The target is tRNA-(Guanine-N1)-methyltransferase, possibly one domain of it, and the binder is a small designed protein.

Target sequence: MAEFIEAAALAQLRDPGLAPTFPKGLPVLLIKKNGALFALENRCPHLGCPLTLGSLDGDVLTCPCHDWRFDIRSGRFLDAPELGLKIYRTRIAEGKIFVEV

Starting binder, the first parent sequence: SIMERLIREVKALVRALRRVVGKDRRAFEVALRAYKNKLREYYVKAVQLKDSGELTYRQVDRYARRGNRQAREGRRLVRIANQ

Predicted complex (target, then binder):
């Protein structure tokens, strides 16, 4: 059963910012941008590279290992949308970010 | 191999894009659709073969890097077409 798991303190996530989290041991990347939160699978479908040290340009997240580019809203790989990053729901409560996993 | 066939087809479509960029907008758009579809097929097949155990991680890495080179050229040609 999916449930909301505390993943990070909101104040510790920069805007814009990327932060790795591991709710239930699952690699989830948190992205804060213009006050909005996104949670994506933190494992590139190419070879599993973490996206934590990647770059964010607008809504495009670039993997640091081999430059695969993902839309952060859909999680889709721009060059082959059949591949992508799972999107997770988030919730803020009491200054904390929760991820539904 | 299917991966070698697919990358050859992607490269051929990149050449087609290069021939018409800035010259024939309609021809460019037709070629772009074909190129995008083939590049997509290429990436998907590489991951499928990795998941089935038919390619090693090193082979997948090499094929992805080759596809990435074509993807970068495709983006460059799109930028030119949009000038």
């Amino acid at each position: 059963m999916a449930e909301f798991i505390e993943a990070a303190a909101l104040a510790q996530l920069r805007d814009p910012g990327l932060a790795p989290t591991f709710p239930k041991g699952l690699p989830v990347l948190l992205i804060k941008k213009n006050g909005a939160l996104f949670a994506l699978e933190n494992r590139c479908p190419h070879l599993g590279c973490p996206l934590t040290l990647g770059s964010l340009d607008g809504d495009v997240l670039t993997c640091p290992c081999h430059d695969w580019r993902f839309d952060i809203r859909s999680g889709r790989f721009l060059d082959a949308p059949e591949l992508g990053l799972k999107i997770y729901r988030t919730r803020i409560a009491e200054g904390k970010i929760f991820v539904e996993v | 191999s299917i991966m070698e066939r697919l990358i050859r087809e992607v490269k051929a479509l990149v050449r087609a894009l290069r021939r018409v960029v800035g010259k024939d907008r309609r021809a460019f758009e037709v070629a772009l659709r074909a190129y995008k579809n083939k590049l997509r097929e290429y990436y998907v097949k590489a991951v499928q073969l990795k998941d089935s155990g038919e390619l090693t991680y090193r082979q997948v890495d090499r094929y992805a890097r080759r596809g990435n080179r074509q993807a970068r050229e495709g983006r460059r040609l799109v930028r030119i077409a949009n000038q």

Every structure and every verdict on binding here comes from computer prediction; none has been measured.

## Round 1: position 61

Asp61 sits on the binder's third helix, where it hydrogen-bonds to the target's His66. The edit is Asp61Gln, which swaps a short, negatively charged side chain for a longer, neutral one. What is its expected effect on binding?

It is expected to diminish binding. The model no longer settles on a trustworthy placement for Gln61, so no new contact can be read. A likely reason is the lost negative charge, which suits a neighbor like histidine. The edit is dropped, and the parent sequence stays as it was.

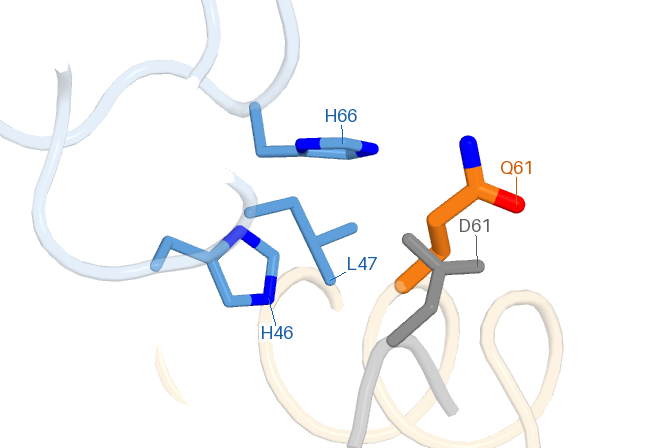
Close-up of Asp61Gln with the target's His46, Leu47 and His66; the old side chain is gray, the new one orange and the target's residues blue. Here and below, any dashes link polar atoms that lie close in one sampled model; the text counts only contacts that most of the models share.

## Round 2: positions 46 and 47

Two neighbors on the binder's second helix change together: Ala46Leu and Val47Ile. Ala46 has no steady contact with the target, while Val47 packs against the target's Leu83. Is this pair bad news for binding?

No, good news: predicted binding rises. Ile47 still packs on Leu83 and now reaches the target's Trp68 as well, while Leu46 touches nothing steadily. There are losses elsewhere: Arg40 leaves Pro81, Ala64 leaves His46, and Arg75 gives up its salt bridge with Asp79. The extra greasy bulk of Ile47 may outweigh them, but the edits came as a pair and the credit can't be divided. Both join the parent sequence.

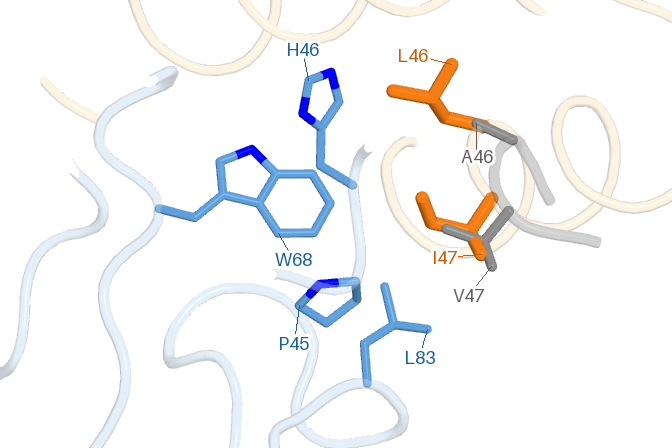
Close-up of Val47Ile and Ala46Leu with the target's Pro45, His46, Trp68 and Leu83.

## Round 3: positions 60 and 64

On the third helix, Val60 packs against the target's Leu47, and Ala64 makes only slight contact with His66 and Trp68. The edits are Val60Ala, which trims a greasy side chain, and Ala64Gln, which installs a longer, polar one. Are they likely to be harmful to binding?

Yes, likely very harmful: the predicted drop is large. Neither new side chain gets a dependable placement. Ala60 offers less greasy surface to Leu47, and Gln64 brings a polar group close to an aromatic residue. Either could be to blame, and this round can't say which. Neither edit is kept.

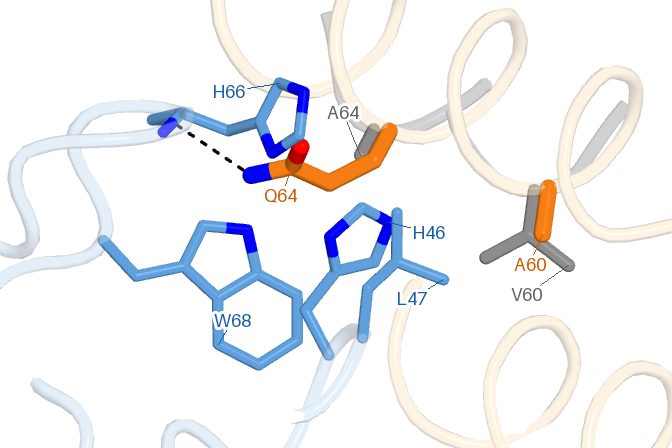
Close-up of Ala64Gln and Val60Ala with the target's His46, Leu47, His66 and Trp68.

## Round 4: position 65

Arg65, also on the third helix, packs against the target's His66. The edit is Arg65Tyr, trading a long, positively charged chain for an aromatic ring. Does it weaken or strengthen binding to the target?

It strengthens binding, by the model's reckoning. Yet Tyr65 only grazes His66, a thinner contact than the arginine had. Elsewhere, Arg40 packs on Pro81 again. That is a modest gain, and the contacts don't really explain the improvement. Tyr65 enters the parent sequence.

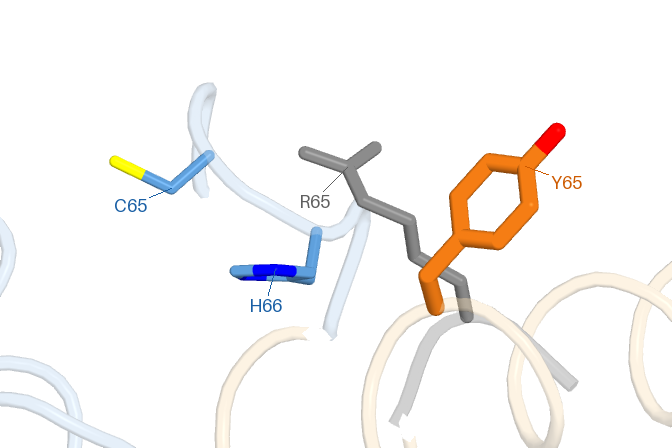
Close-up of Arg65Tyr with the target's Cys65 and His66.

## Round 5: positions 61 and 68

Asp61 now meets the target's His66 twice, with hydrogen bonds from both its backbone and its side chain. Asn68, two turns further along the same helix, uses its side chain to hydrogen-bond to the backbone of His66. The edits are Asp61Gln and Asn68Leu. What is their expected effect on binding?

They are expected to diminish binding severely. Neither Gln61 nor Leu68 is placed with any confidence. Leucine's side chain can't hydrogen-bond, so the link from position 68 must go. Asp61Gln was already unfavorable alone, in an earlier parent sequence, so the damage may well be shared. Both edits are dropped.

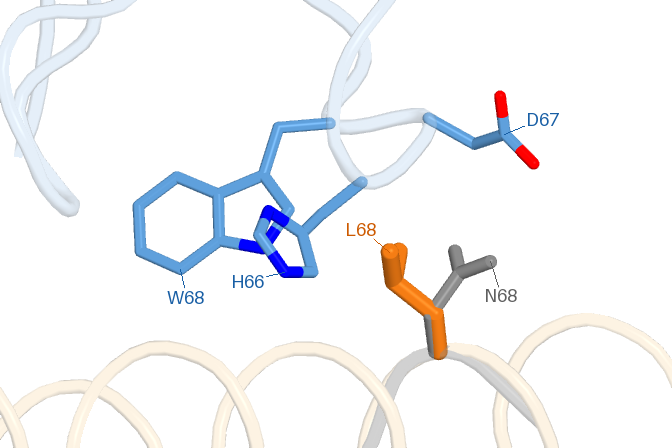
Close-up of Asn68Leu, laid onto the parent's pose, with the target's His66, Asp67 and Trp68.

## Round 6: position 64

Ala64 packs lightly against the target's His66. The edit is Ala64Val, a slightly larger side chain that is still greasy. Is it bad news for binding?

No, it's good news: binding is predicted to improve. Val64 packs on both His66 and Trp68. Tyr43 also packs on Ala80, and Arg75 recovers its salt bridge with Asp79, though Arg40 no longer packs on Glu82. The likely reason is that valine covers more of the neighboring ring surface than alanine can. Val64 is carried forward.

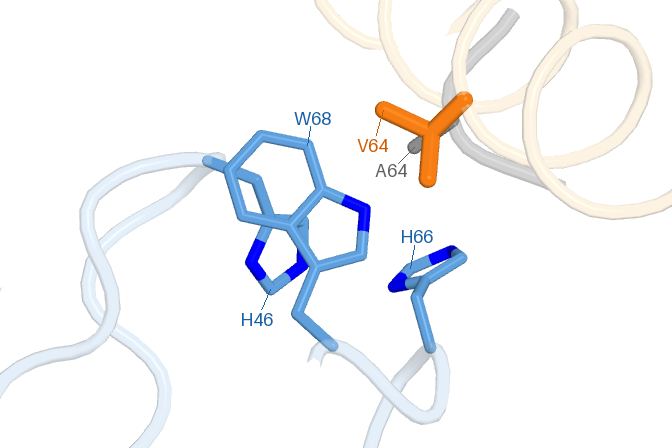
Close-up of Ala64Val with the target's His46, His66 and Trp68.

## Round 7: position 34

Ala34 is on the second helix and has no steady contact with the target. The edit is Ala34Lys, adding a long, positively charged chain. Is it likely to be harmful to binding?

No, likely neutral: the prediction comes out about the same. Lys34 makes no steady contact either, which probably explains why so large a change in size and charge matters so little. With no gain to show, the edit is not carried forward.

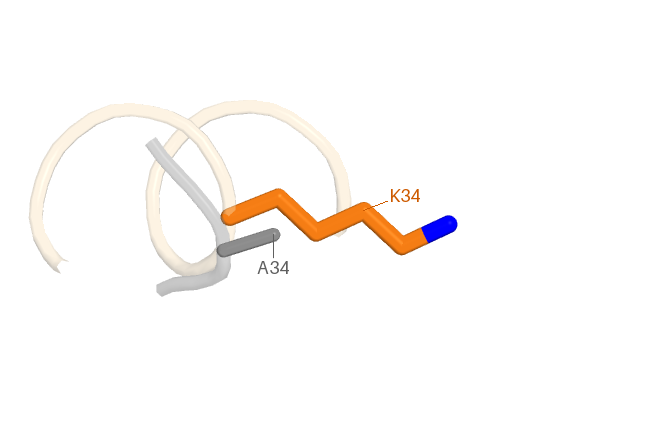
Close-up of Ala34Lys, with no target residue close enough to be drawn.

## Round 8: position 43

Tyr43, on the second helix, packs against four of the target's residues: Trp68, Phe77, Asp79 and Ala80. The edit is Tyr43Leu, which keeps a greasy side chain but removes the ring. Does it weaken or strengthen binding to the target?

It weakens binding, and the predicted loss is large. Leu43 still packs on Phe77, Asp79 and Ala80 but loses Trp68. The whole pose shifts, and Arg40 leaves Pro81. Leucine probably can't replace the broad, flat face that tyrosine offers to an aromatic neighborhood. Tyr43 stays.

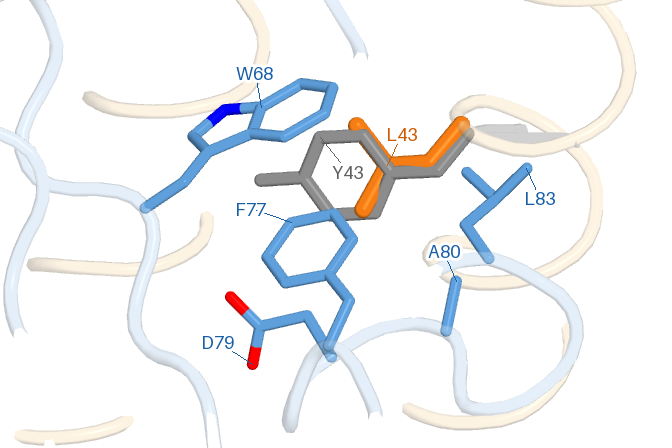
Close-up of Tyr43Leu with the target's Trp68, Phe77, Asp79, Ala80 and Leu83.

## Round 9: position 50

Lys50, near the end of the second helix, packs against the target's His46. The edit is Lys50Ile, exchanging a long, charged chain for a shorter, greasy one. What is its expected effect on binding?

It is expected to diminish binding by a wide margin. Ile50 has no reliable placement. The loss of lysine's length and charge may matter here, but a single contact with His46 seems a thin explanation for so large a fall. Lys50 stays.

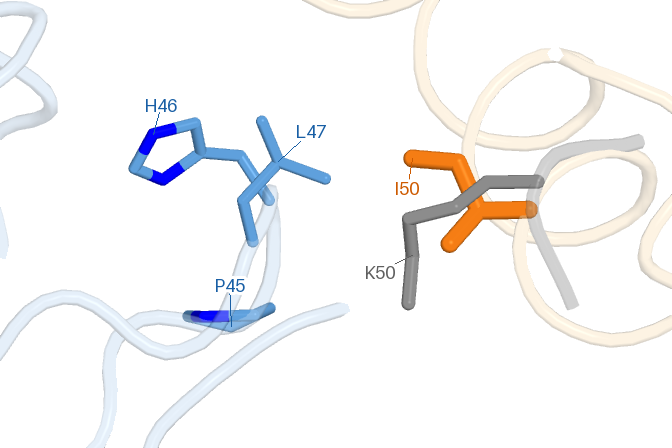
Close-up of Lys50Ile, laid onto the parent's pose, with the target's Pro45, His46 and Leu47.

## Round 10: position 71

Ala71, on the third helix, comes just close enough to brush the target's Asp79. The edit is Ala71His, putting a ring where there was a single methyl group. Is it bad news for binding?

Yes, binding suffers badly in the prediction. The model finds no dependable position for His71. The likeliest reason is size: an alanine this close to the target may leave little room for a ring. Ala71 stays.

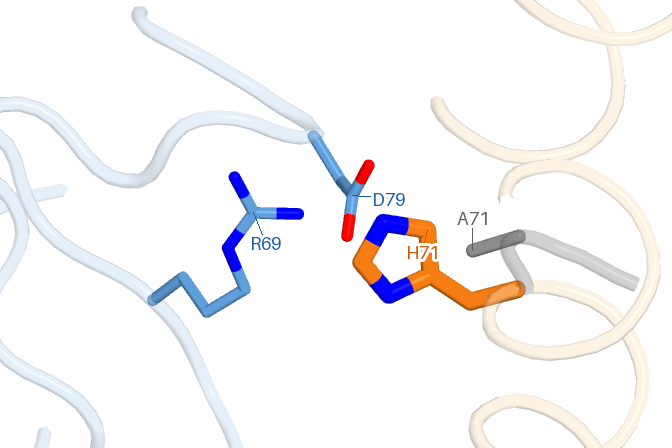
Close-up of Ala71His with the target's Arg69 and Asp79.

## Round 11: position 43

Tyr43 still packs on the target's Trp68, Phe77, Asp79 and Ala80. This time the edit is Tyr43Trp, one aromatic side chain for a larger one. Is it likely to be harmful to binding?

No, likely neutral: predicted binding is about the same. Trp43 keeps all four contacts and adds a hydrogen bond to Asp79, while Arg40 packs on Glu82. Against that, Arg75 loses its salt bridge with Asp79, so gains and losses may cancel. An aromatic ring seems to be what this position needs, and either ring will serve. The parent sequence keeps Tyr43.

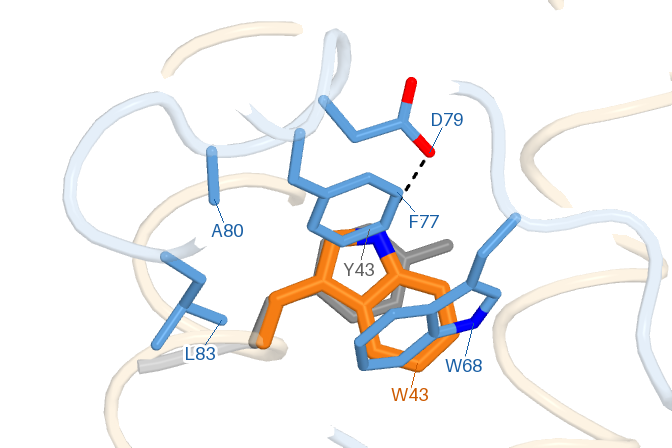
Close-up of Tyr43Trp with the target's Trp68, Phe77, Asp79, Ala80 and Leu83.

## Round 12: position 47

Ile47 packs on the target's Trp68 and Leu83. The edit is Ile47Leu, with the same atoms arranged in a different shape. Does it weaken or strengthen binding to the target?

It weakens binding, with a large predicted drop. Surprisingly, Leu47 keeps both contacts and adds one with Pro45, so the contact list doesn't explain the result. Shape is one possibility: isoleucine, like the original valine, branches right beside the backbone, and leucine branches further out. Ile47 stays.

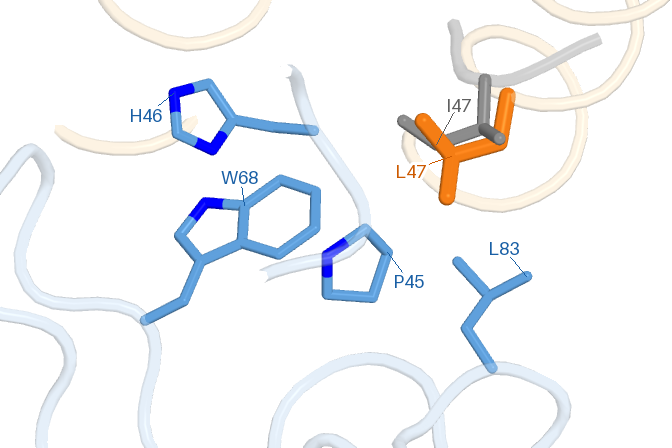
Close-up of Ile47Leu with the target's Pro45, His46, Trp68 and Leu83.

## Round 13: position 75

Arg75, on the third helix, forms a salt bridge with the target's Asp79. It also packs against the target's Arg69, despite their matching charges. The edit is Arg75Met, which keeps some length but has no charge. What is its expected effect on binding?

It is expected to diminish binding greatly. Met75 has no trustworthy placement, and an uncharged side chain can't form a salt bridge with Asp79. That loss is the probable reason. Arg75 stays.

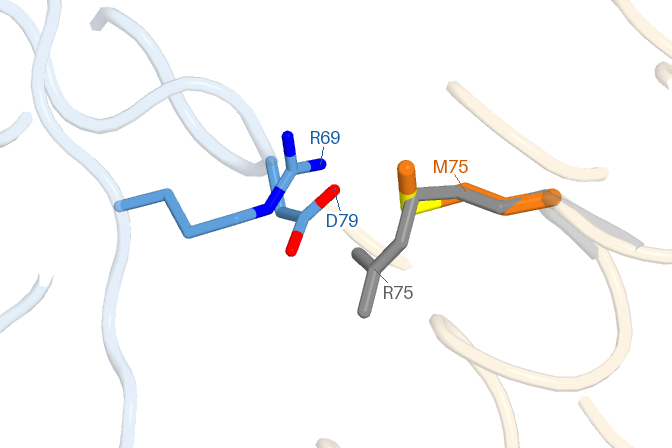
Close-up of Arg75Met, laid onto the parent's pose, with the target's Arg69 and Asp79.

## Round 14: positions 43 and 65

Tyr43 holds its four contacts with the target's Trp68, Phe77, Asp79 and Ala80, while Tyr65 has no steady contact at all. The edits are Tyr43Ile and Tyr65His. Are they bad news for binding?

Yes, very bad: binding is predicted to fall far. Neither Ile43 nor His65 can be placed with confidence. Ile43 lacks a ring, as Leu43 did, so it is a reasonable suspect. Still, His65 is never tried alone, and its share is unknown. Both edits are dropped.

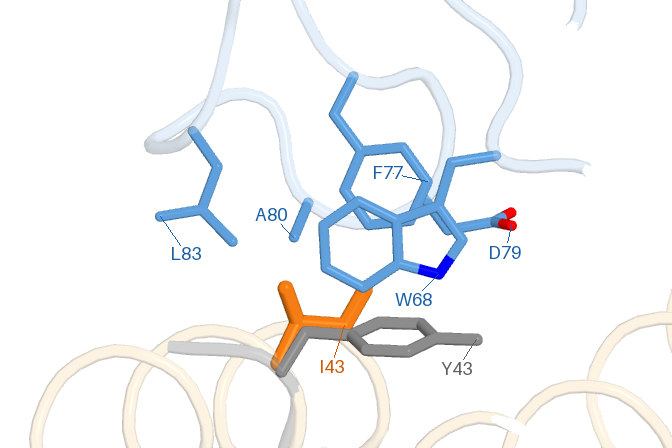
Close-up of Tyr43Ile, laid onto the parent's pose, with the target's Trp68, Phe77, Asp79, Ala80 and Leu83.

## Round 15: positions 40 and 61

Arg40, on the second helix, packs on the target's Ala80 and Pro81 and forms a salt bridge with Glu82. Asp61 hydrogen-bonds to His66. The edits are Arg40Lys, which keeps the positive charge, and Asp61Thr, which loses the negative one. Are they likely to be harmful to binding?

Yes, likely very harmful, with a large predicted loss. Neither new side chain has a dependable placement. Thr61, like Gln61, lacks aspartate's charge, which may be part of the trouble. Whether Lys40 also hurts can't be told from this pair. Neither edit is kept.

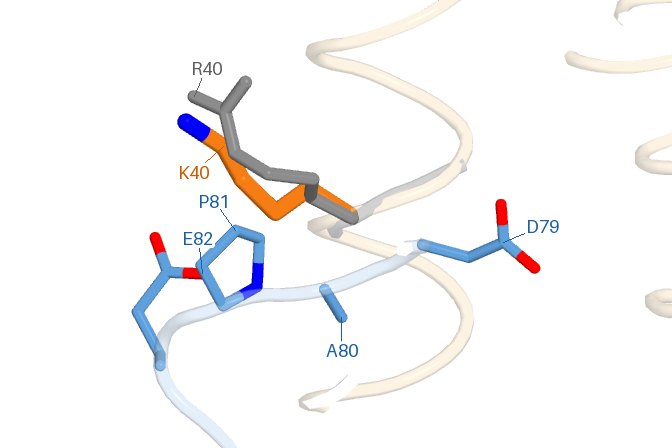
Close-up of Arg40Lys with the target's Asp79, Ala80, Pro81 and Glu82.

## Round 16: positions 34 and 65

Neither Ala34 nor Tyr65 has a steady contact with the target. The edits are Ala34Lys, seen before, and Tyr65Arg, which restores the residue the starting binder had. Do they weaken or strengthen binding to the target?

They strengthen it, according to the prediction. Arg65 packs on His66 again, while Lys34 still touches nothing steadily. Ala34Lys alone was neutral in this same parent sequence, so the gain probably rests on Arg65. Tyrosine was favored over arginine in Round 4, but Val64 was not yet next door; the preference may depend on that neighbor. Both edits are carried forward.

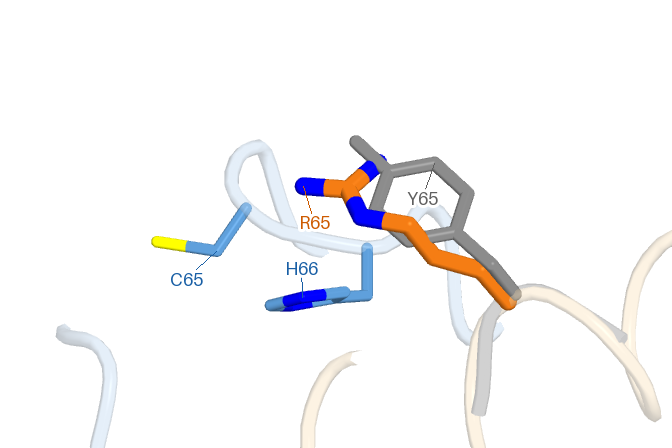
Close-up of Tyr65Arg with the target's Cys65 and His66.

## The best design and its lessons

The last parent sequence is the best overall, and it is predicted to bind far better than the starting binder. It differs by Ala34Lys, Ala46Leu, Val47Ile and Ala64Val.

Final binder: SIMERLIREVKALVRALRRVVGKDRRAFEVALRKYKNKLREYYVKLIQLKDSGELTYRQVDRYVRRGNRQAREGRRLVRIANQ

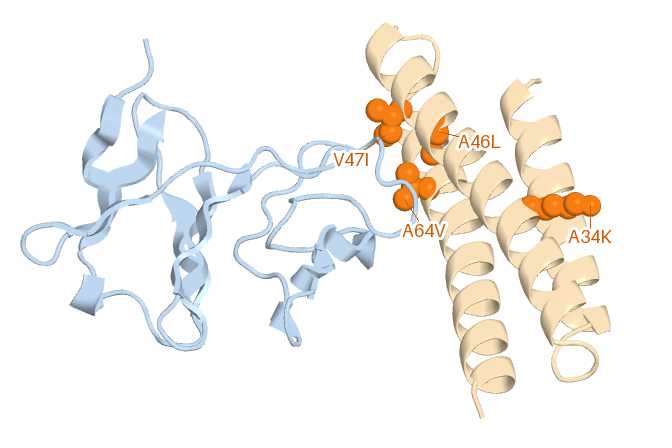
The whole final complex, with the target pale blue, the binder pale orange and the side chains that differ from the start shown as orange spheres.

What does this target want from a binder? The predictions favor an aromatic side chain at position 43, against Trp68, Phe77, Asp79 and Ala80: tyrosine and tryptophan do equally well, and leucine does not. Position 47 favors isoleucine over leucine, beside Trp68 and Leu83. Position 64 favors a small, greasy side chain, with valine ahead of alanine beside His66 and Trp68.

Charge matters around this patch. Arg75 appears important opposite Asp79, and Asp61 opposite His66. Lys50 is also worth keeping, though its one contact doesn't fully say why. Position 65 depends on context, with arginine preferred once Val64 is present.

Some lessons are less certain because edits came together. Keeping Val60 against Leu47, Asn68 for its hydrogen bond to His66, and Arg40 near Glu82 is the cautious choice, but none of these was tested alone. The predictions advise against a bulky ring at position 71 and against giving up charge at positions 61 and 75. Position 34, away from the target, tolerates change but offers little by itself.